The target is mitochondrial PGP phosphatase.

Target sequence: MVQWFNAAGVRSVIEVVTRPRLLLPHMVVPDIRSLPLEVLQRRGIRFLVFDKDNCLTAPYSTHLHPPFATAWLRCKTLFPGRILVVSNSAGTKDDHAHSEAAAIERALGVPVLRHAVKKPGCAAEILEKLGQMACQAAGPGHIAVVGDRLATDIVLANKAHMLAIWTTEIIARKGDSAVAAALRQIEHRAYRVLRRAGIRAPPHESGIPDCAAAPSQKEAKQKNKTK

Starting nanobody, numbered sequentially along its chain: QLQLVESGGGLVQAGGSLRLSCTASGSVSAMGWFRQGPGKEREFVASINVGDGAIYYVDSVKGRFTISRDNAKNTLYLQMNSLKSEDTAVYYCAALFANPINHRVHWGKGTRVTVSS

Backbone model:
Amino acid sequence: MVQWFNAAGVRSVIEVVTRPRLLLPHMVVPDIRSLPLEVLQRRGIRFLVFDKDNCLTAPYSTHLHPPFATAWLRCKTLFPGRILVVSNSAGTKDDHAHSEAAAIERALGVPVLRHAVKKPGCAAEILEKLGQMACQAAGPGHIAVVGDRLATDIVLANKAHMLAIWTTEIIARKGDSAVAAALRQIEHRAYRVLRRAGIRAPPHESGIPDCAAAPSQKEAKQKNKTK
Amino acid sequence: QLQLVESGGGLVQAGGSLRLSCTASGSVSAMGWFRQGPGKEREFVASINVGDGAIYYVDSVKGRFTISRDNAKNTLYLQMNSLKSEDTAVYYCAALFANPINHRVHWGKGTRVTVSS
């Protein structure tokens, strides 16, 4: 039984309660098949940082979710050498000898971050790794984070001034714990409440709006007229 | 050894048709066609997911191009109809191999398509 509260976890909760904008994505898509990769490139995105579970793979799987193979092909061909996977299980202290991270790297064909600080607190480790991969400093204005969890992935992106892309459809309900399912429902509710209250993500250097998911025909026509 | 072998390119008149093919020598999870026109960046054309058969096209070719796959021959096809001069490019086959040791993208050598007026 752990008698200690996780101090990093408590600090994260307090921060989100006082700064609810951190939970809001810039872009919402069902899954990675809907990523507008060419738009991202035109707006200056050069790096993609992916969550693993329910974003690329089913929970506890090391294999790419088979329906995502085409989208993954596109990601890797349009962002060669510029994709990093970040997981709160693989590549952490919980991953003995980082064997899970190595297995995921083999399966996905991209690096998995080894990191001491878990999401949403690992931005410095991400920036360092991307800089090493690119052999130059990787600026947050050029980085998109793609994940299914608001409290980890989206908060990470917003705190680090990276582009926050939220994937809303899960890969496997059966691999998911009851706690993870409840947290996801709470996050989806929180998103709707915050959006209705007019709360928006902190601005990102790309200028990308948080309505990438199929806006209404009226909203799309209005944007086309002004742009 | 992992290989992609392309064929079917050539010279065709505008409004005409061509069929490209690409045979993979190993197990693949996705295959696709990319193209590079004169003075342009390589762009995505079409792809197919091996597992569920899901197909994706770039908007500029929808309704004119059809991607398909013969699972028994491990061969990808691109039927190109109603060809336009802007379709002139080197067409590359790409595959995401399903090998646990090598999940890298592999490229074919390309096949040239020229659409004349």

All structures here are modeled, and every effect on binding is a prediction rather than a measurement.

Which direction does binding move with H103->T? Downward, by prediction. The binder's H103 rests against target R106, A107 and L108, hydrogen-bonds to the backbones of R106 and A107, and bonds to K76 through its own backbone. The variant has no reliable pose, but in this setting the smaller threonine may not make up for the ring's packing. The starting sequence remains the working design.

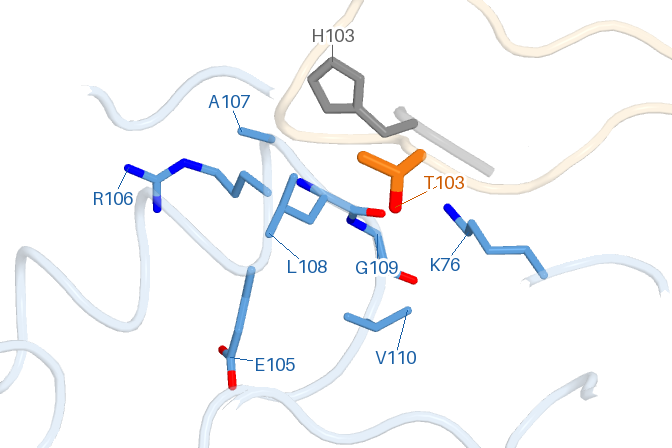
H103->T is overlaid on the earlier pose, with the old side chain gray, the new one orange and target residues, including K76 and R106 to L108, blue. These views use one predicted model apiece and draw its polar contacts as dashes; some don't hold up in repeat predictions, and the text doesn't count them.

Is the I48->Q variant affinity-enhancing, affinity-reducing or neutral? Affinity-reducing, as modeled. The binder's I48 only grazes target T70, and the variant cannot be placed with confidence. So faint a contact does not explain the loss, and isoleucine stays.

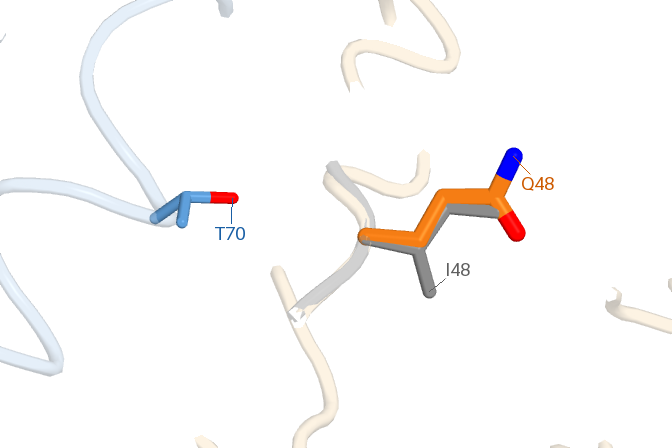
I48->Q is overlaid on the earlier pose beside target T70.

What's the likely effect of S29->R? A predicted loss in binding. The binder's S29 just brushes target A69, while the arginine variant finds no dependable pose. A long, charged side chain may be hard to accommodate there, and the replacement is dropped.

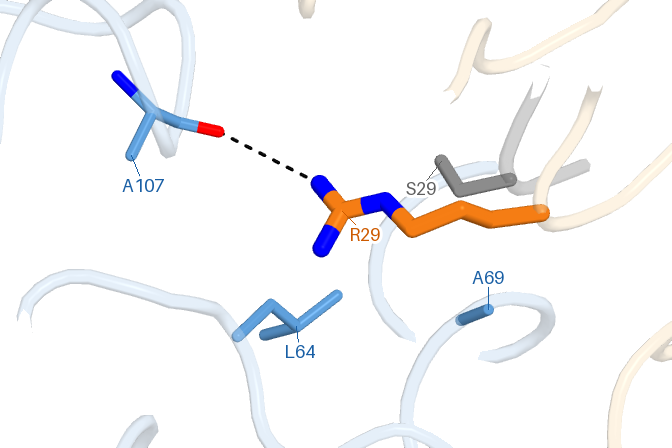
S29->R appears with target L64, A69 and A107.

Does H103->V make the nanobody a weaker binder? Yes, it is predicted to be weaker. Valine has neither histidine's ring to lay against target R106 to L108 nor a polar group to offer the backbone there. Either lack could matter, though the variant's placement is uncertain. The working design is unchanged.

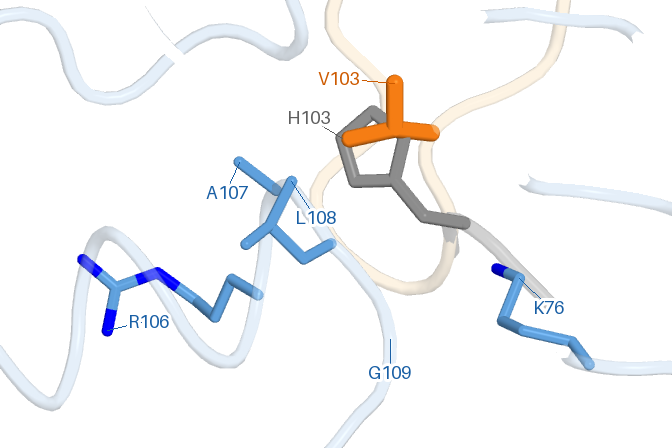
H103->V appears with target K76 and R106 to G109.

Which way does binding go with A30->W? Down, in the model. The binder's A30 sits against A69 on a target helix, where a methyl group allows a close approach. Tryptophan yields no trustworthy pose, plausibly because its bulk holds the surfaces apart. Alanine is kept.

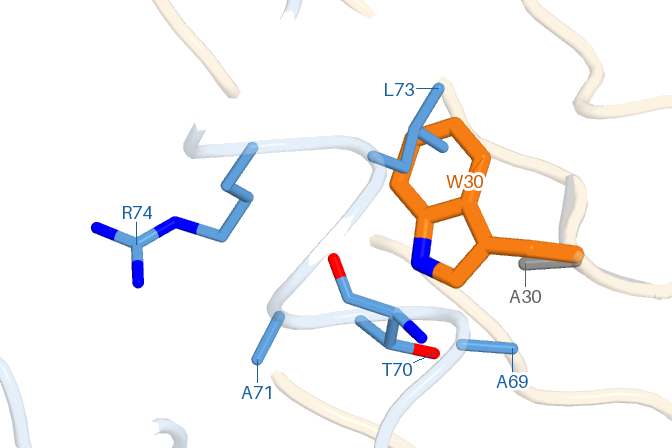
A30->W is overlaid on the earlier pose near target A69, T70 and L73.

Would you class S47->Y as enhancing affinity, reducing it or neutral? It reduces predicted affinity. The binder's S47 lies at the edge of contact with target T70, and the tyrosine variant has no well-defined placement. The gap may be too narrow for an aromatic ring, and serine remains.

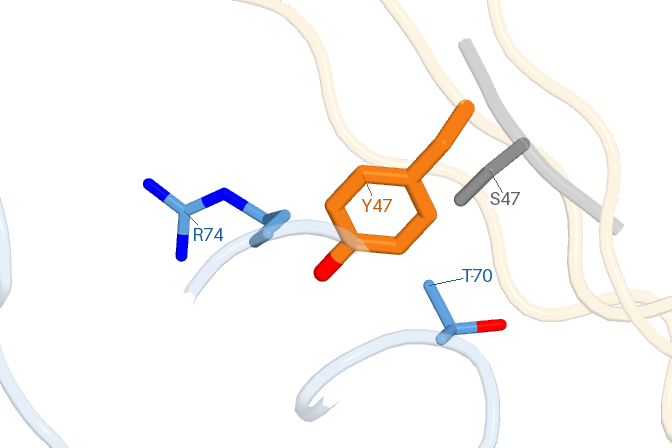
S47->Y appears with target T70 and R74.

What is I101->D likely to do? It brings a predicted gain in binding. The binder's I101 has no lasting contact with the target, whereas D101 hydrogen-bonds to target H63 and pairs its backbone with that of A107. The binder's H103 also gains packing against target L64 and a backbone-to-backbone bond with A107, although binder N49 loses its backbone bond to target T70. A carboxylate suits histidine as a partner and may anchor this loop. The variant becomes the working design.

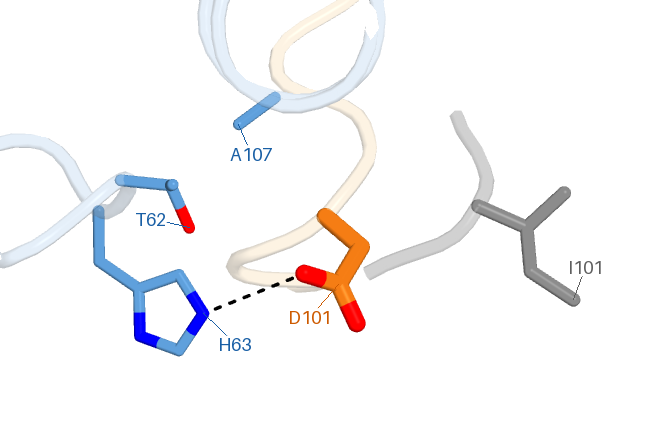
I101->D appears near target T62, H63 and A107, with the old binder overlaid on the new pose.

With D101 in place, does H103->T weaken binding? No, the prediction is stronger binding. T103 gives up histidine's packing against target L64 but retains the backbone bonds to K76 and A107, and its hydroxyl bonds to the backbones of target A107 and L108. Elsewhere, binder A30 loses contact with target L73.

The same replacement lowers predicted binding in the first step, and the two backgrounds differ only at position 101. Aspartate there presumably holds the loop where threonine's short side chain can reach its partners. Both replacements are carried forward.

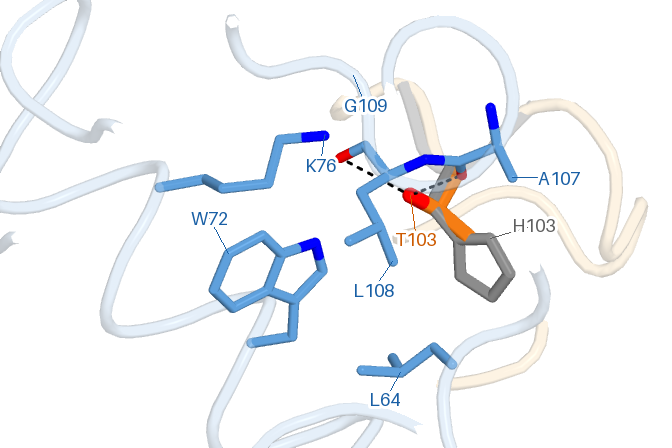
H103->T appears with target L64, K76, A107 and L108.

In which direction does N49->R move binding? Sharply downward, by prediction. The binder's N49 hydrogen-bonds to the backbones of target P66 and P67, a short reach well suited to its amide. Arginine leaves the complex without a credible pose, perhaps because it is too long for that geometry. The working design keeps asparagine.

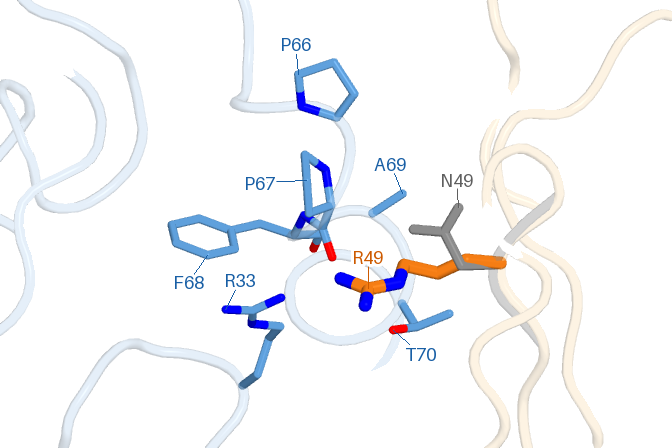
N49->R is overlaid on the earlier pose near target R33 and P66 to T70.

Is P100->Q affinity-enhancing, affinity-reducing or neutral? It is computed to be affinity-reducing. Both side chains lie against target H63, and Q100 adds a backbone hydrogen bond to it, but binder D101 loses its backbone pairing with target A107. Proline's rigidity may help shape the loop, and it is retained.

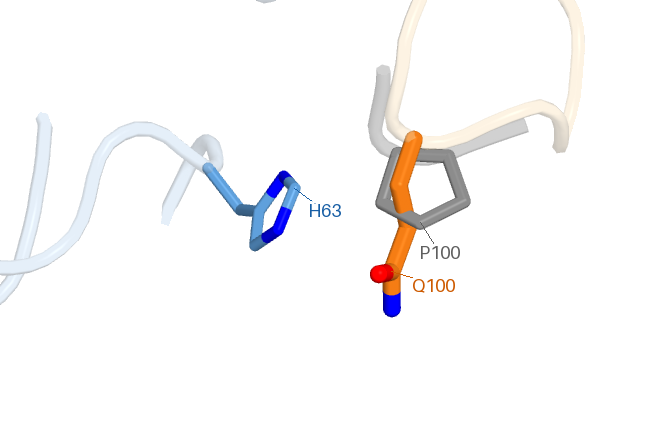
P100->Q appears beside target H63.

What effect would you expect from N102->S? Likely a loss, according to the model. At binder position 102, asparagine and serine alike only skim target R106 and A107, so the contacts leave the result unexplained. N102 stays.

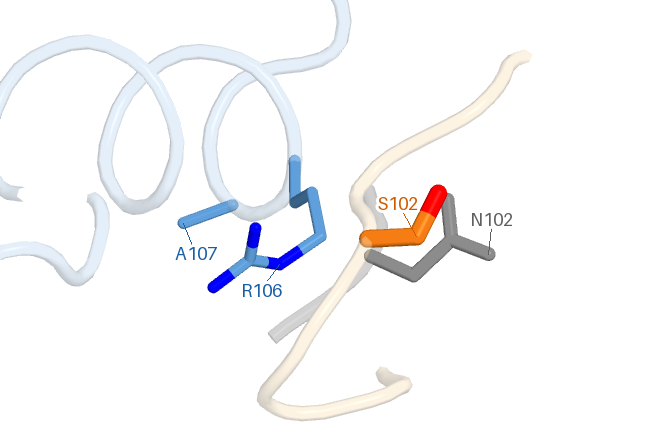
N102->S appears with target R106 and A107.

Does Y56->D make this a weaker binder? No, a stronger one is predicted. In the working design, Y56 leans on target T70; D56 instead forms a salt bridge with target R74. Binder E41 also gains a salt bridge, with target R46. Binder N49 loses its bond to the backbone of target P67, and binder D101 its backbone pairing with target A107. The charge pairing appears to outweigh these losses, and D56 joins the working design.

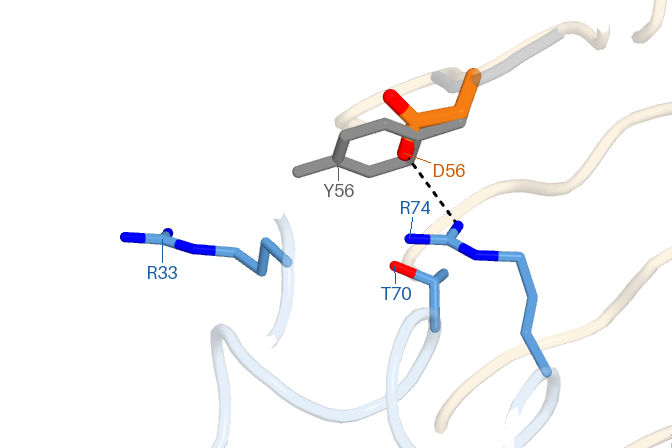
Y56->D appears with target R33, T70 and R74.

Where does binding go with D56->G? Steeply downward, as modeled. The salt bridge to target R74 disappears, and the binder adopts a different pose in which G56 scarcely reaches target P80 and G81. Glycine offers neither aspartate's charge nor tyrosine's packing, which suggests that a side chain here helps orient the binder. Aspartate is kept.

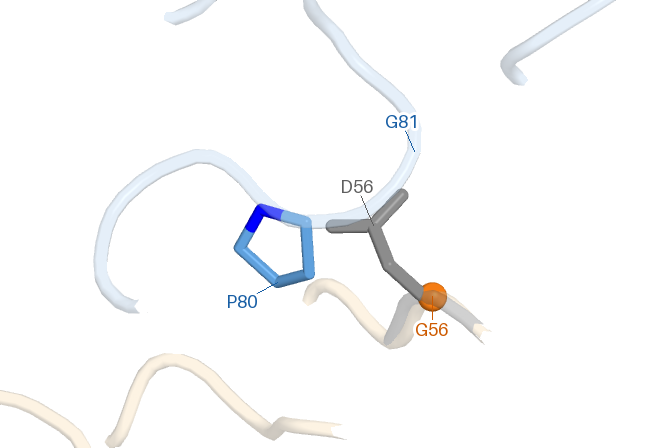
D56->G appears near target P80 and G81, with the old binder overlaid on the new pose.

Would you class S29->A as affinity-enhancing, affinity-reducing or neutral? About neutral, by prediction. Like serine, alanine makes only glancing contact with target A69. Taken with the arginine result, this suggests that small size matters more than the hydroxyl at binder position 29. The working design keeps serine.

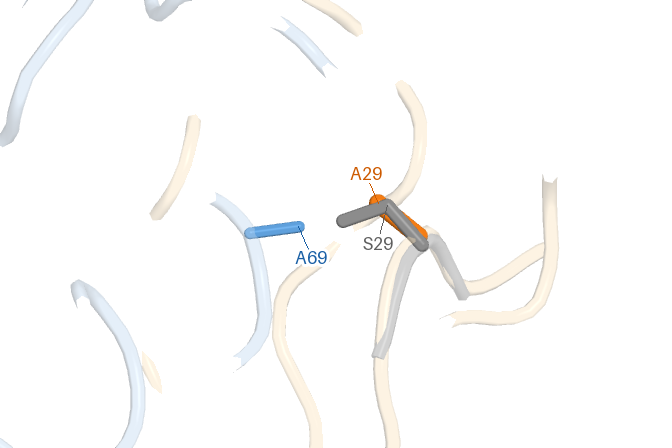
S29->A appears beside target A69.

The best design overall carries Y56->D/I101->D/H103->T and is predicted to bind far better than the starting nanobody.

Its sequence: QLQLVESGGGLVQAGGSLRLSCTASGSVSAMGWFRQGPGKEREFVASINVGDGAIDYVDSVKGRFTISRDNAKNTLYLQMNSLKSEDTAVYYCAALFANPDNTRVHWGKGTRVTVSS

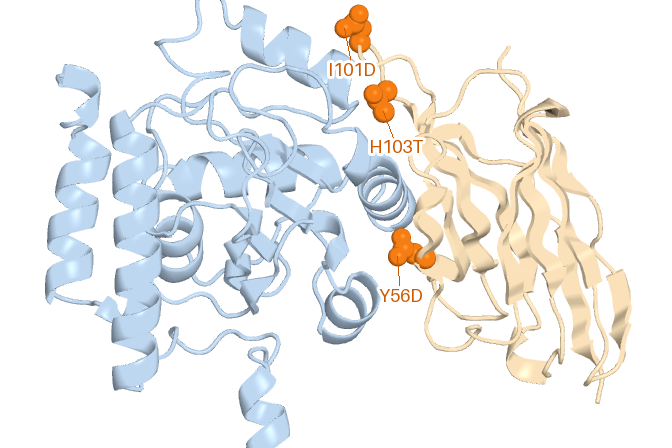
The whole final complex shows the target in pale blue and the binder in pale orange, with the side chains of Y56->D/I101->D/H103->T as orange spheres.

The predictions favor a binder that covers the target's helical surface from A69 to L78 with nonpolar and aromatic side chains. Binder A30, F34, F44, L96, V105 and W107 supply that packing, though of these only A30 is varied here. Acidic residues complement the target's arginines, with binder D56 facing target R74 and binder E41 facing target R46. Binder E43 sits close to the like-charged target E38, a possible repulsion that remains untested.

In the binder's long loop, the models favor proline at 100 and aspartate at 101 against target H63, followed by asparagine at 102. Threonine at 103 bonds to the backbone of target A107, but improves predicted binding only when D101 accompanies it.

The predictions also favor small residues at binder positions 29, 30 and 47, isoleucine at 48, and a short amide at 49 to meet the backbone of target P66. They argue against bulk at those small positions, and most strongly against arginine at 49 or glycine at 56.